Nanobody mutations against a helical face of a DUF1844 protein

The surface this nanobody covers is mostly helical, with an acidic stretch, a hydrophobic patch bordered by arginines, and a helix carrying both charged and nonpolar side chains. It belongs to a DUF1844 domain-containing protein from Starkeya sp. ORNL1. Every structure and binding outcome described here is a computational prediction, not a measurement.

Target sequence: MPFSNKGYDPETIAYLVQCLDVAMETACRVTGSPPSDDLRKRLALALMEGADTDLGNQDDLIDFALRSLPELRSRLAN

Starting nanobody: QVQLVESGGGLVQAEGSLRLSCLVSGDIFSLAILGWYRQAPGKQREFVARITGGGTTNYADSVRGRFTISKDNSKKTLYLQMGSLQPEDTAVYYCRLLLLRSYWGQGTQVTVSS

Co-folded model of the target and the binder:
Amino acid sequence: MPFSNKGYDPETIAYLVQCLDVAMETACRVTGSPPSDDLRKRLALALMEGADTDLGNQDDLIDFALRSLPELRSRLAN
Amino acid sequence: QVQLVESGGGLVQAEGSLRLSCLVSGDIFSLAILGWYRQAPGKQREFVARITGGGTTNYADSVRGRFTISKDNSKKTLYLQMGSLQPEDTAVYYCRLLLLRSYWGQGTQVTVSS
């Protein structure tokens, strides 16, 4: 269960799960790769980091998580 | 070179409807997270609605059931259909494209009179 070990209340867990779903979808569509447990874990950790630093709204948190993926970062440079 | 241009704003009476459009230049339109935000005078910019590359939508509680976000990938255009408008919806509305960078339009004014 992503997020269950951080002491988050149920509303926060639901909020972060929604972010994770959007981030997973976006990453997979950009890379053309299927979902994987490794990708999910990396995005979940990034979302928790972003939430702990009070990054603003849900879209900002999703963006923070996507920017943590090396495979996506090179896309904008080209 | 992503550019976003909003249109469709204006003055409308309460309970009226407006449709906003956002024309996007660039190849990443179909993949990006697209959204609408609004800013009323003296307030912070707030989230209104989002649509993902796959078509999944989310809305702020204050607009759920009254506003509909949609897009047309072939026209590279994002839409916001606004119904049952209230004076509290008065704001400058901005479209946003998000894919590893955030791109914003210049905004379109919506004014709802009672």

Numbering runs sequentially along each chain, with no antibody scheme applied. In the starting model, the binder's CDR1 and CDR2 lie along the target helix running from V22 to V30. Binder residues Y37, R50, R96 and L98 face the acidic stretch, target N57 to D63, while L99 and L100 of CDR3 reach nonpolar surface. Each mutant is compared with the baseline, the best design up to that point, which is initially the starting nanobody.

L98E on the binder sends predicted binding far below the baseline. The CDR3 leucine rests against target D59 and D63, and with glutamate there the complex cannot be modelled reliably. A likely reason is repulsion from placing a negative charge beside these aspartates.

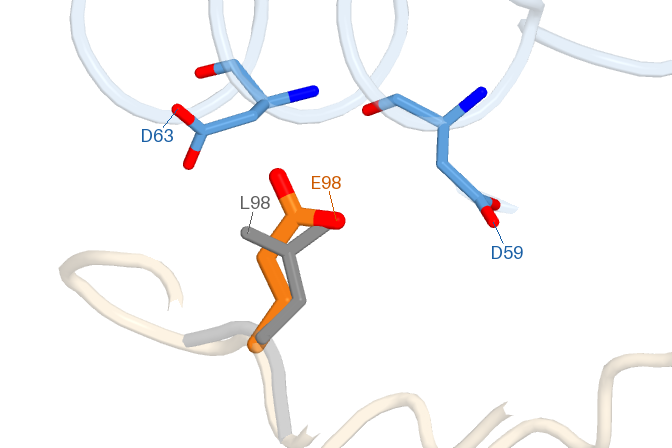
L98E overlaid on the baseline pose near target D59 and D63, with the old side chain gray, the new one orange and target residues blue. These views use one predicted model apiece and draw its polar contacts as dashes; only those that persist from model to model count as bonds in the text.

If the binder is given R50V, it will likely bind the target much worse. This CDR2 arginine hydrogen-bonds to target Q58, lies against D59 and forms a salt bridge with it. The mutant has no dependable pose, plausibly because a short, uncharged valine can supply neither polar interaction.

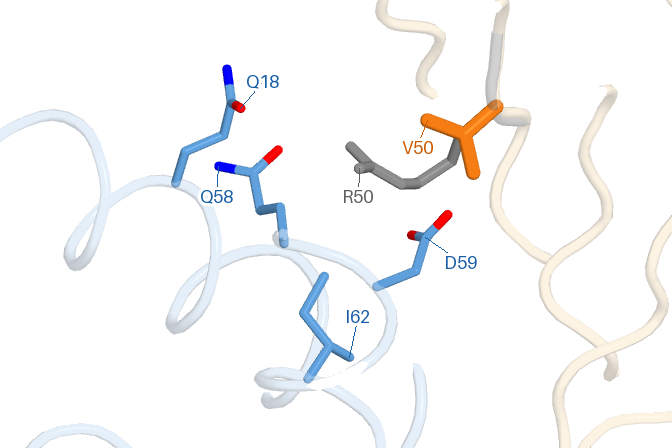
R50V overlaid on the baseline pose, with target Q18, Q58, D59 and I62.

Once L98A is made, the binder is expected to grip far more loosely than the baseline. Alanine loses target D59 and only grazes D63. Binder Y37 and R96 settle against D59, and N58 against Q18, but R50 packs less closely and the salt bridge from R96 to target D60 disappears. Leucine's bulk seems to keep its charged neighbours in position.

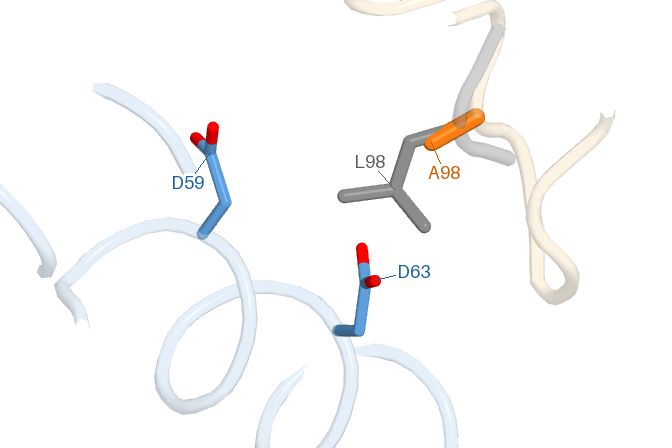
L98A beside target D59 and D63.

Binding-wise, the L100W mutant is predicted to be severely impaired. The CDR3 leucine nestles among target L66, R67, L72, R73 and L76, whereas tryptophan keeps only L76. Binder Y37 gains some contact with D59, but the large, rigid indole appears unable to fit the hollow that leucine occupies.

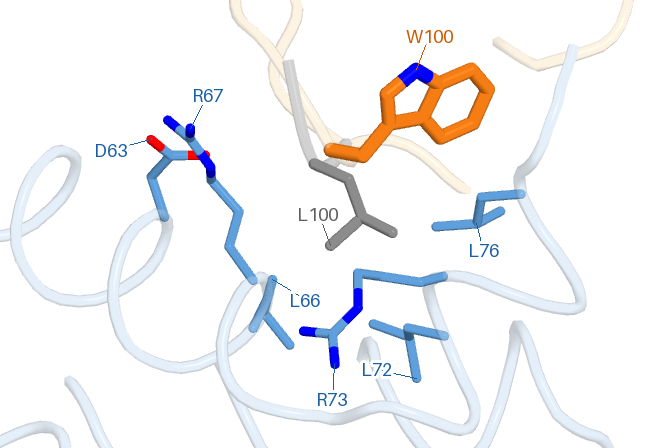
L100W with target L66, R67, L72, R73 and L76.

L100Y brings predicted binding down from the baseline. Tyrosine keeps target L76 but trades the rest of leucine's partners for V30 and R75, and binder R50 eases away from D59. The penalty is milder than with tryptophan, perhaps because this ring finds another surface to lie on.

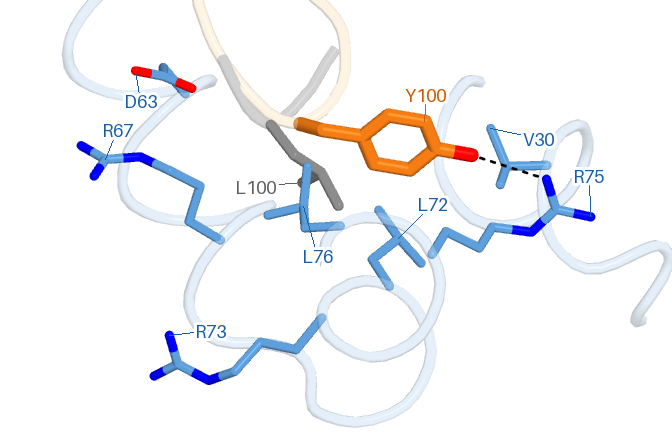
L100Y with target V30, L72, R75 and L76.

Given L31N, the binder will likely bind much worse. The CDR1 leucine covers target R29 and V30, and the asparagine mutant yields no trustworthy complex. Although similar in size, a polar amide is probably a poor match for valine and the hydrocarbon portion of arginine.

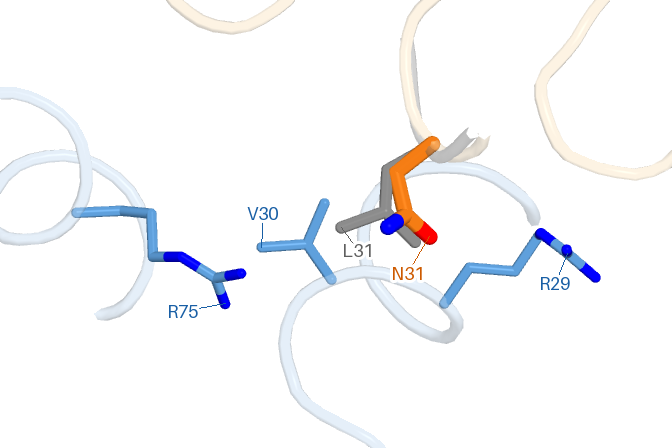
L31N overlaid on the baseline pose, with target R29, V30 and R75.

With G53H in place, the modelled grip is far looser than the baseline's. The backbone of this CDR2 glycine hydrogen-bonds to target R29, and the mutant's placement is uncertain. Histidine may crowd the helix or disturb a loop shape that depends on glycine's flexibility.

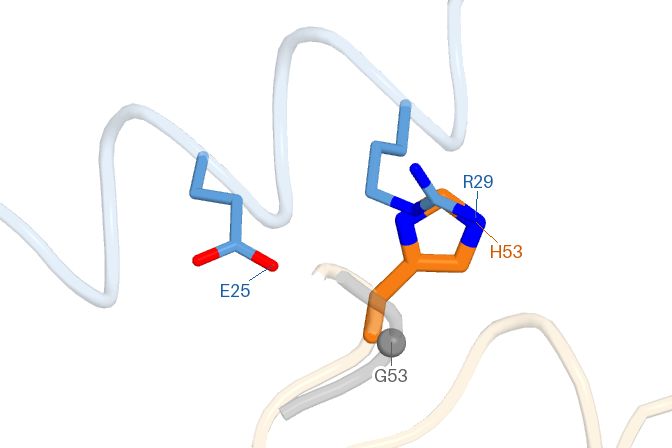
G53H overlaid on the baseline pose, near target E25 and R29.

For binding, G53D is predicted to be a large setback. Aspartate could in principle pair with target R29, the partner of the glycine backbone, yet no reliable pose emerges. The nearby target E25 may repel it, or the loop may simply need glycine.

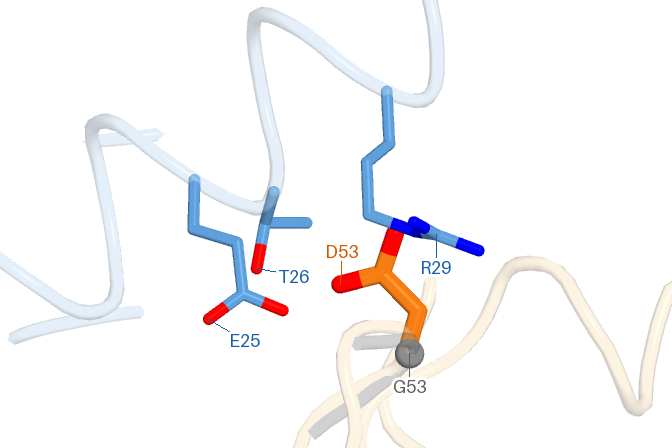
G53D overlaid on the baseline pose, with target E25, T26 and R29.

N58A on the binder moves predicted binding up from the baseline. This CDR2 asparagine only brushes target Q18, and alanine makes no lasting contact. The contacts do not explain the gain, though removing a polar group with no firm partner may help. N58A is carried forward into the baseline.

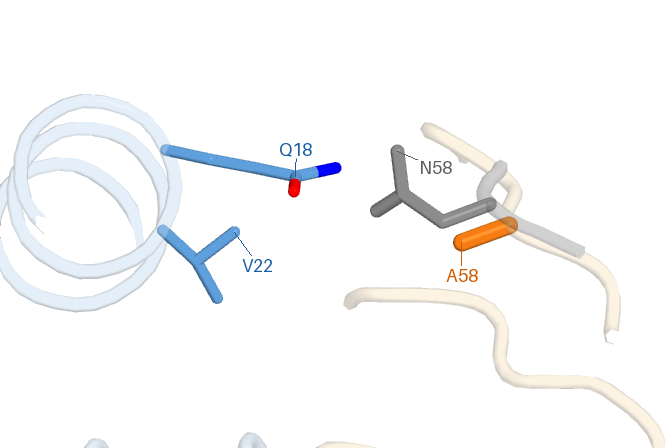
N58A near target Q18 and V22.

If the binder is given L98Y, it will likely bind far worse. Leucine's contact with target D59 and D63 gives way to a complex that cannot be placed with confidence. The ring may be too bulky. Taken with glutamate and alanine, this suggests a space suited to a medium-sized, uncharged side chain.

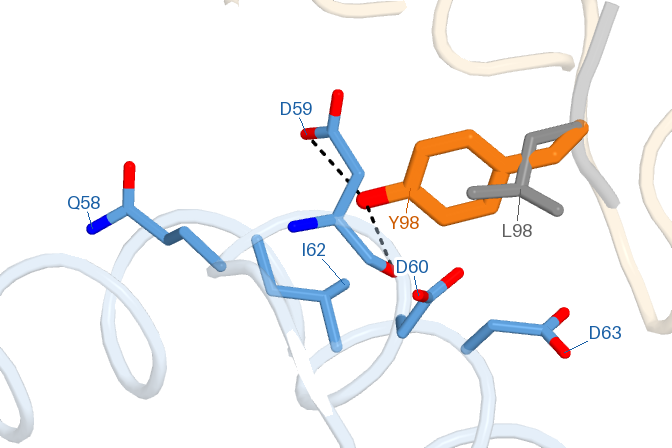
L98Y with target D59, D60, I62 and D63.

Once L34V is made, the binder is expected to grip much more tightly than the baseline. Neither leucine nor valine at this CDR1 position makes steady contact with the target. Next door, binder I33 shifts from target V22 to D59, while Y37 gives up its hydrogen bond to D59. The benefit is presumably indirect, with the smaller, beta-branched residue changing how the loop sits. L34V joins N58A in the baseline.

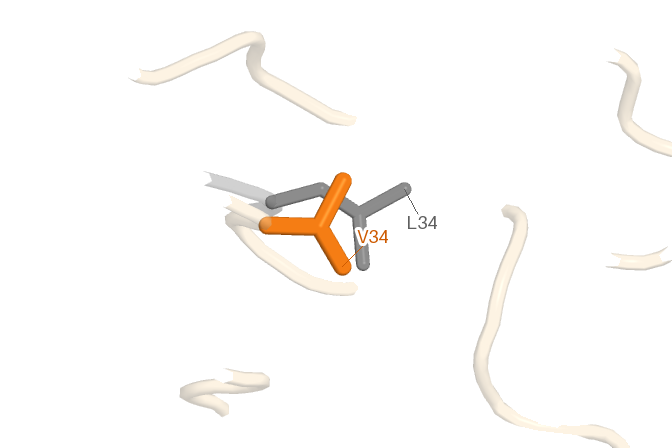
L34V, with no target residue close enough to be drawn.

Binding-wise, the L99I mutant is predicted to be badly impaired. In the current baseline, this CDR3 leucine spans target V30 and L76, while isoleucine reaches only L76. The two are equal in size and similarly hydrophobic, so the position of the branch probably decides the fit.

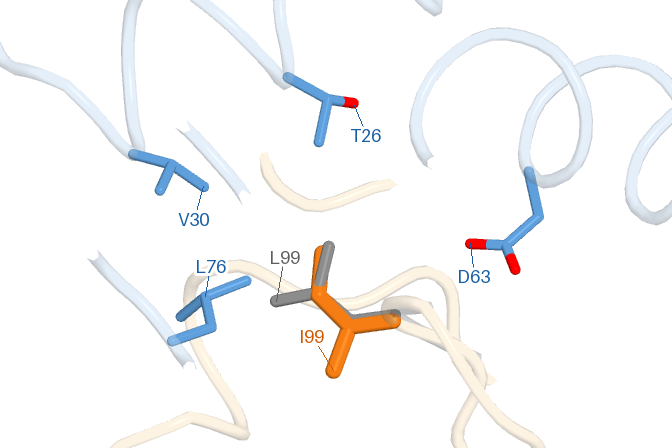
L99I with target T26, V30, D63 and L76.

L99F takes predicted binding far below the baseline. No convincing pose replaces leucine's contact with target V30 and L76. Phenylalanine is amply hydrophobic, but its flat ring seems the wrong shape for the gap between them.

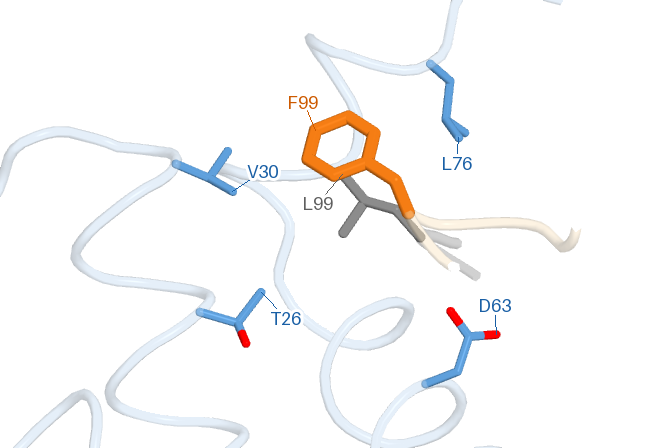
L99F among target T26, V30, D63 and L76.

Given R50Y, the binder will likely bind much worse. Tyrosine can donate a hydrogen bond, as arginine does to target Q58, but has no positive charge for D59. The modelled complex is unreliable, which suggests that bulk and a hydroxyl cannot stand in for arginine.

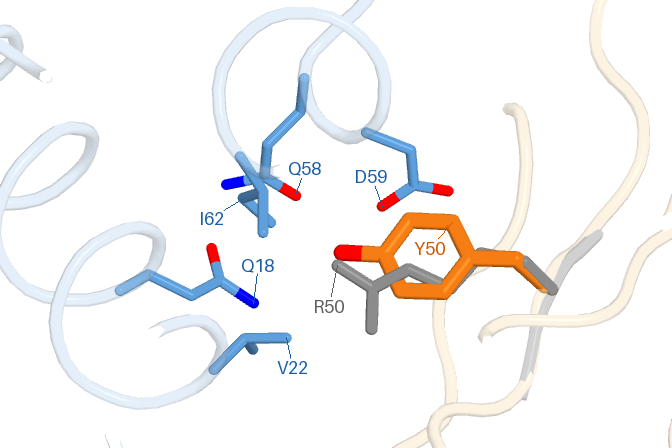
R50Y overlaid on the baseline pose, with target Q58, D59 and I62.

After L99W, the expected grip is far looser than the baseline's. Tryptophan puts a still larger ring where leucine meets target V30 and L76, and the pose is again in doubt. All the replacements tried here point to a need for leucine's particular shape.

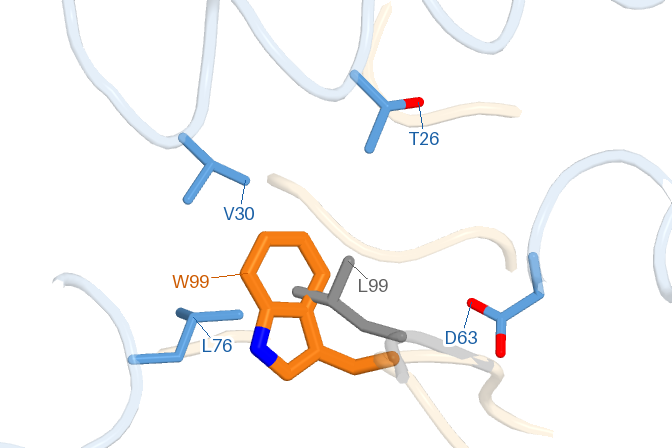
L99W overlaid on the baseline pose, with target T26, V30, D63 and L76.

In binding terms, R96S is predicted to be heavily impaired. This CDR3 arginine forms a salt bridge with target D60, and the serine mutant has no credible pose. Serine lacks both the reach and the charge, so it probably leaves that aspartate without a partner.

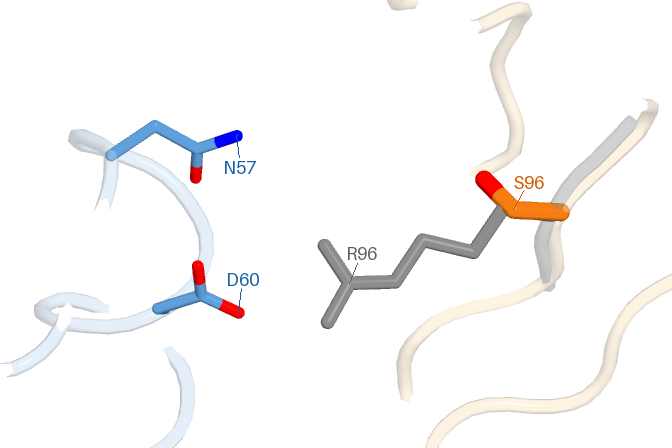
R96S overlaid on the baseline pose, near target N57 and D60.

R50K on the binder lowers predicted binding steeply. Lysine preserves the positive charge, yet the complex is as unresolved as with valine or tyrosine. Charge alone therefore seems insufficient. Arginine's longer side chain and broad guanidinium group may be what let it engage target Q58 and D59 together.

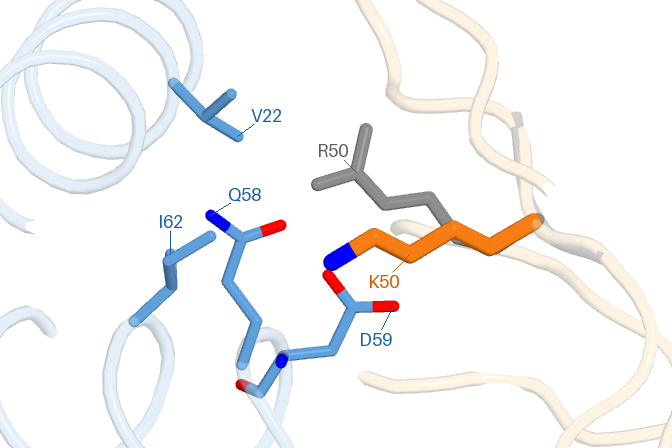
R50K overlaid on the baseline pose, with target Q58, D59 and I62.

If G53D is made again, now alongside L34V and N58A, the binder will likely bind far worse than the baseline. This time the aspartate lies against target R29 and forms a salt bridge, in place of glycine's backbone hydrogen bond. The new contacts do not explain the loss. Since histidine also fares poorly, the loop may need glycine more than it benefits from a charge pair.

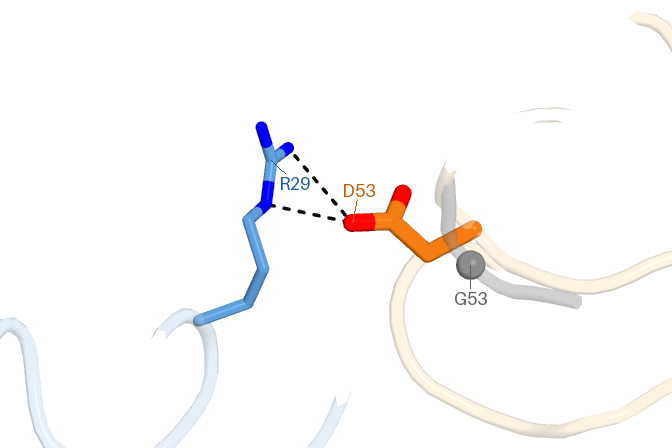
G53D beside target R29.

Once L100K is made, the binder is expected to grip far more loosely. The baseline leucine sits among target L66, R67, L72, R73 and L76, and its backbone hydrogen-bonds to D63. Lysine gives no well-defined complex, probably because it brings a positive charge into a hydrophobic hollow edged with arginines.

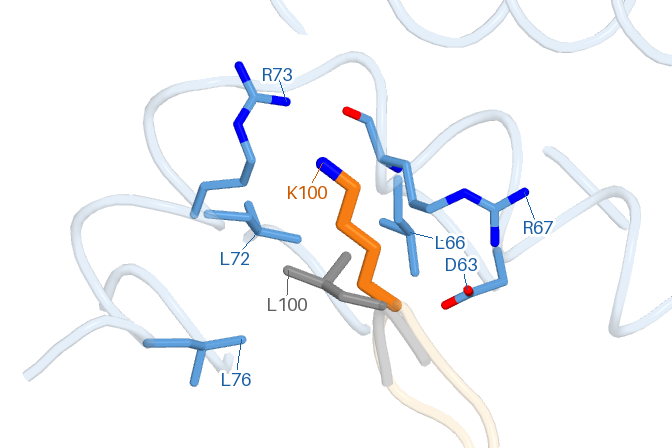
L100K overlaid on the baseline pose, with target D63, L66, R67, L72, R73 and L76.

The best design overall is L34V+N58A. It has a confidently modelled interface and is predicted to bind much better than the starting nanobody.

Final nanobody: QVQLVESGGGLVQAEGSLRLSCLVSGDIFSLAIVGWYRQAPGKQREFVARITGGGTTAYADSVRGRFTISKDNSKKTLYLQMGSLQPEDTAVYYCRLLLLRSYWGQGTQVTVSS

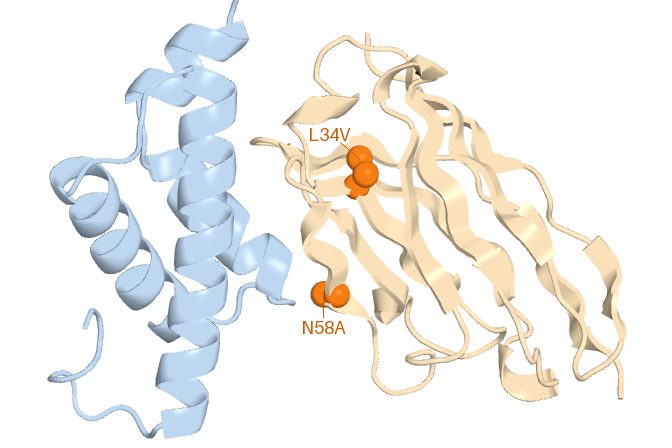
The final complex, with the target pale blue, the binder pale orange and the side chains changed by L34V+N58A as orange spheres.

On the target's acidic stretch, the predictions favor arginine at binder position 50 for Q58 and D59, arginine at 96 for D60, and leucine at 98 against D59 and D63. On the nonpolar surface they favor leucine throughout: binder L31 on target R29 and V30, L99 between V30 and L76, and L100 in the hollow formed by L66, R67, L72, R73 and L76. Glycine is preferred at binder 53, where the backbone meets target R29. The final model also has binder T52 and G54 hydrogen-bonded to E25, Y37 to N57, and I33 against D59, though none of these positions is tested by mutation.

The predictions argue against aromatic rings at binder 98 to 100, charge at 98 or 100, a polar amide at 31 and added side chains at 53. Even the conservative R50K and L99I are costly. They favor keeping the main contact residues intact and using smaller side chains where the binder has little or no direct contact, namely valine at 34 and alanine at 58.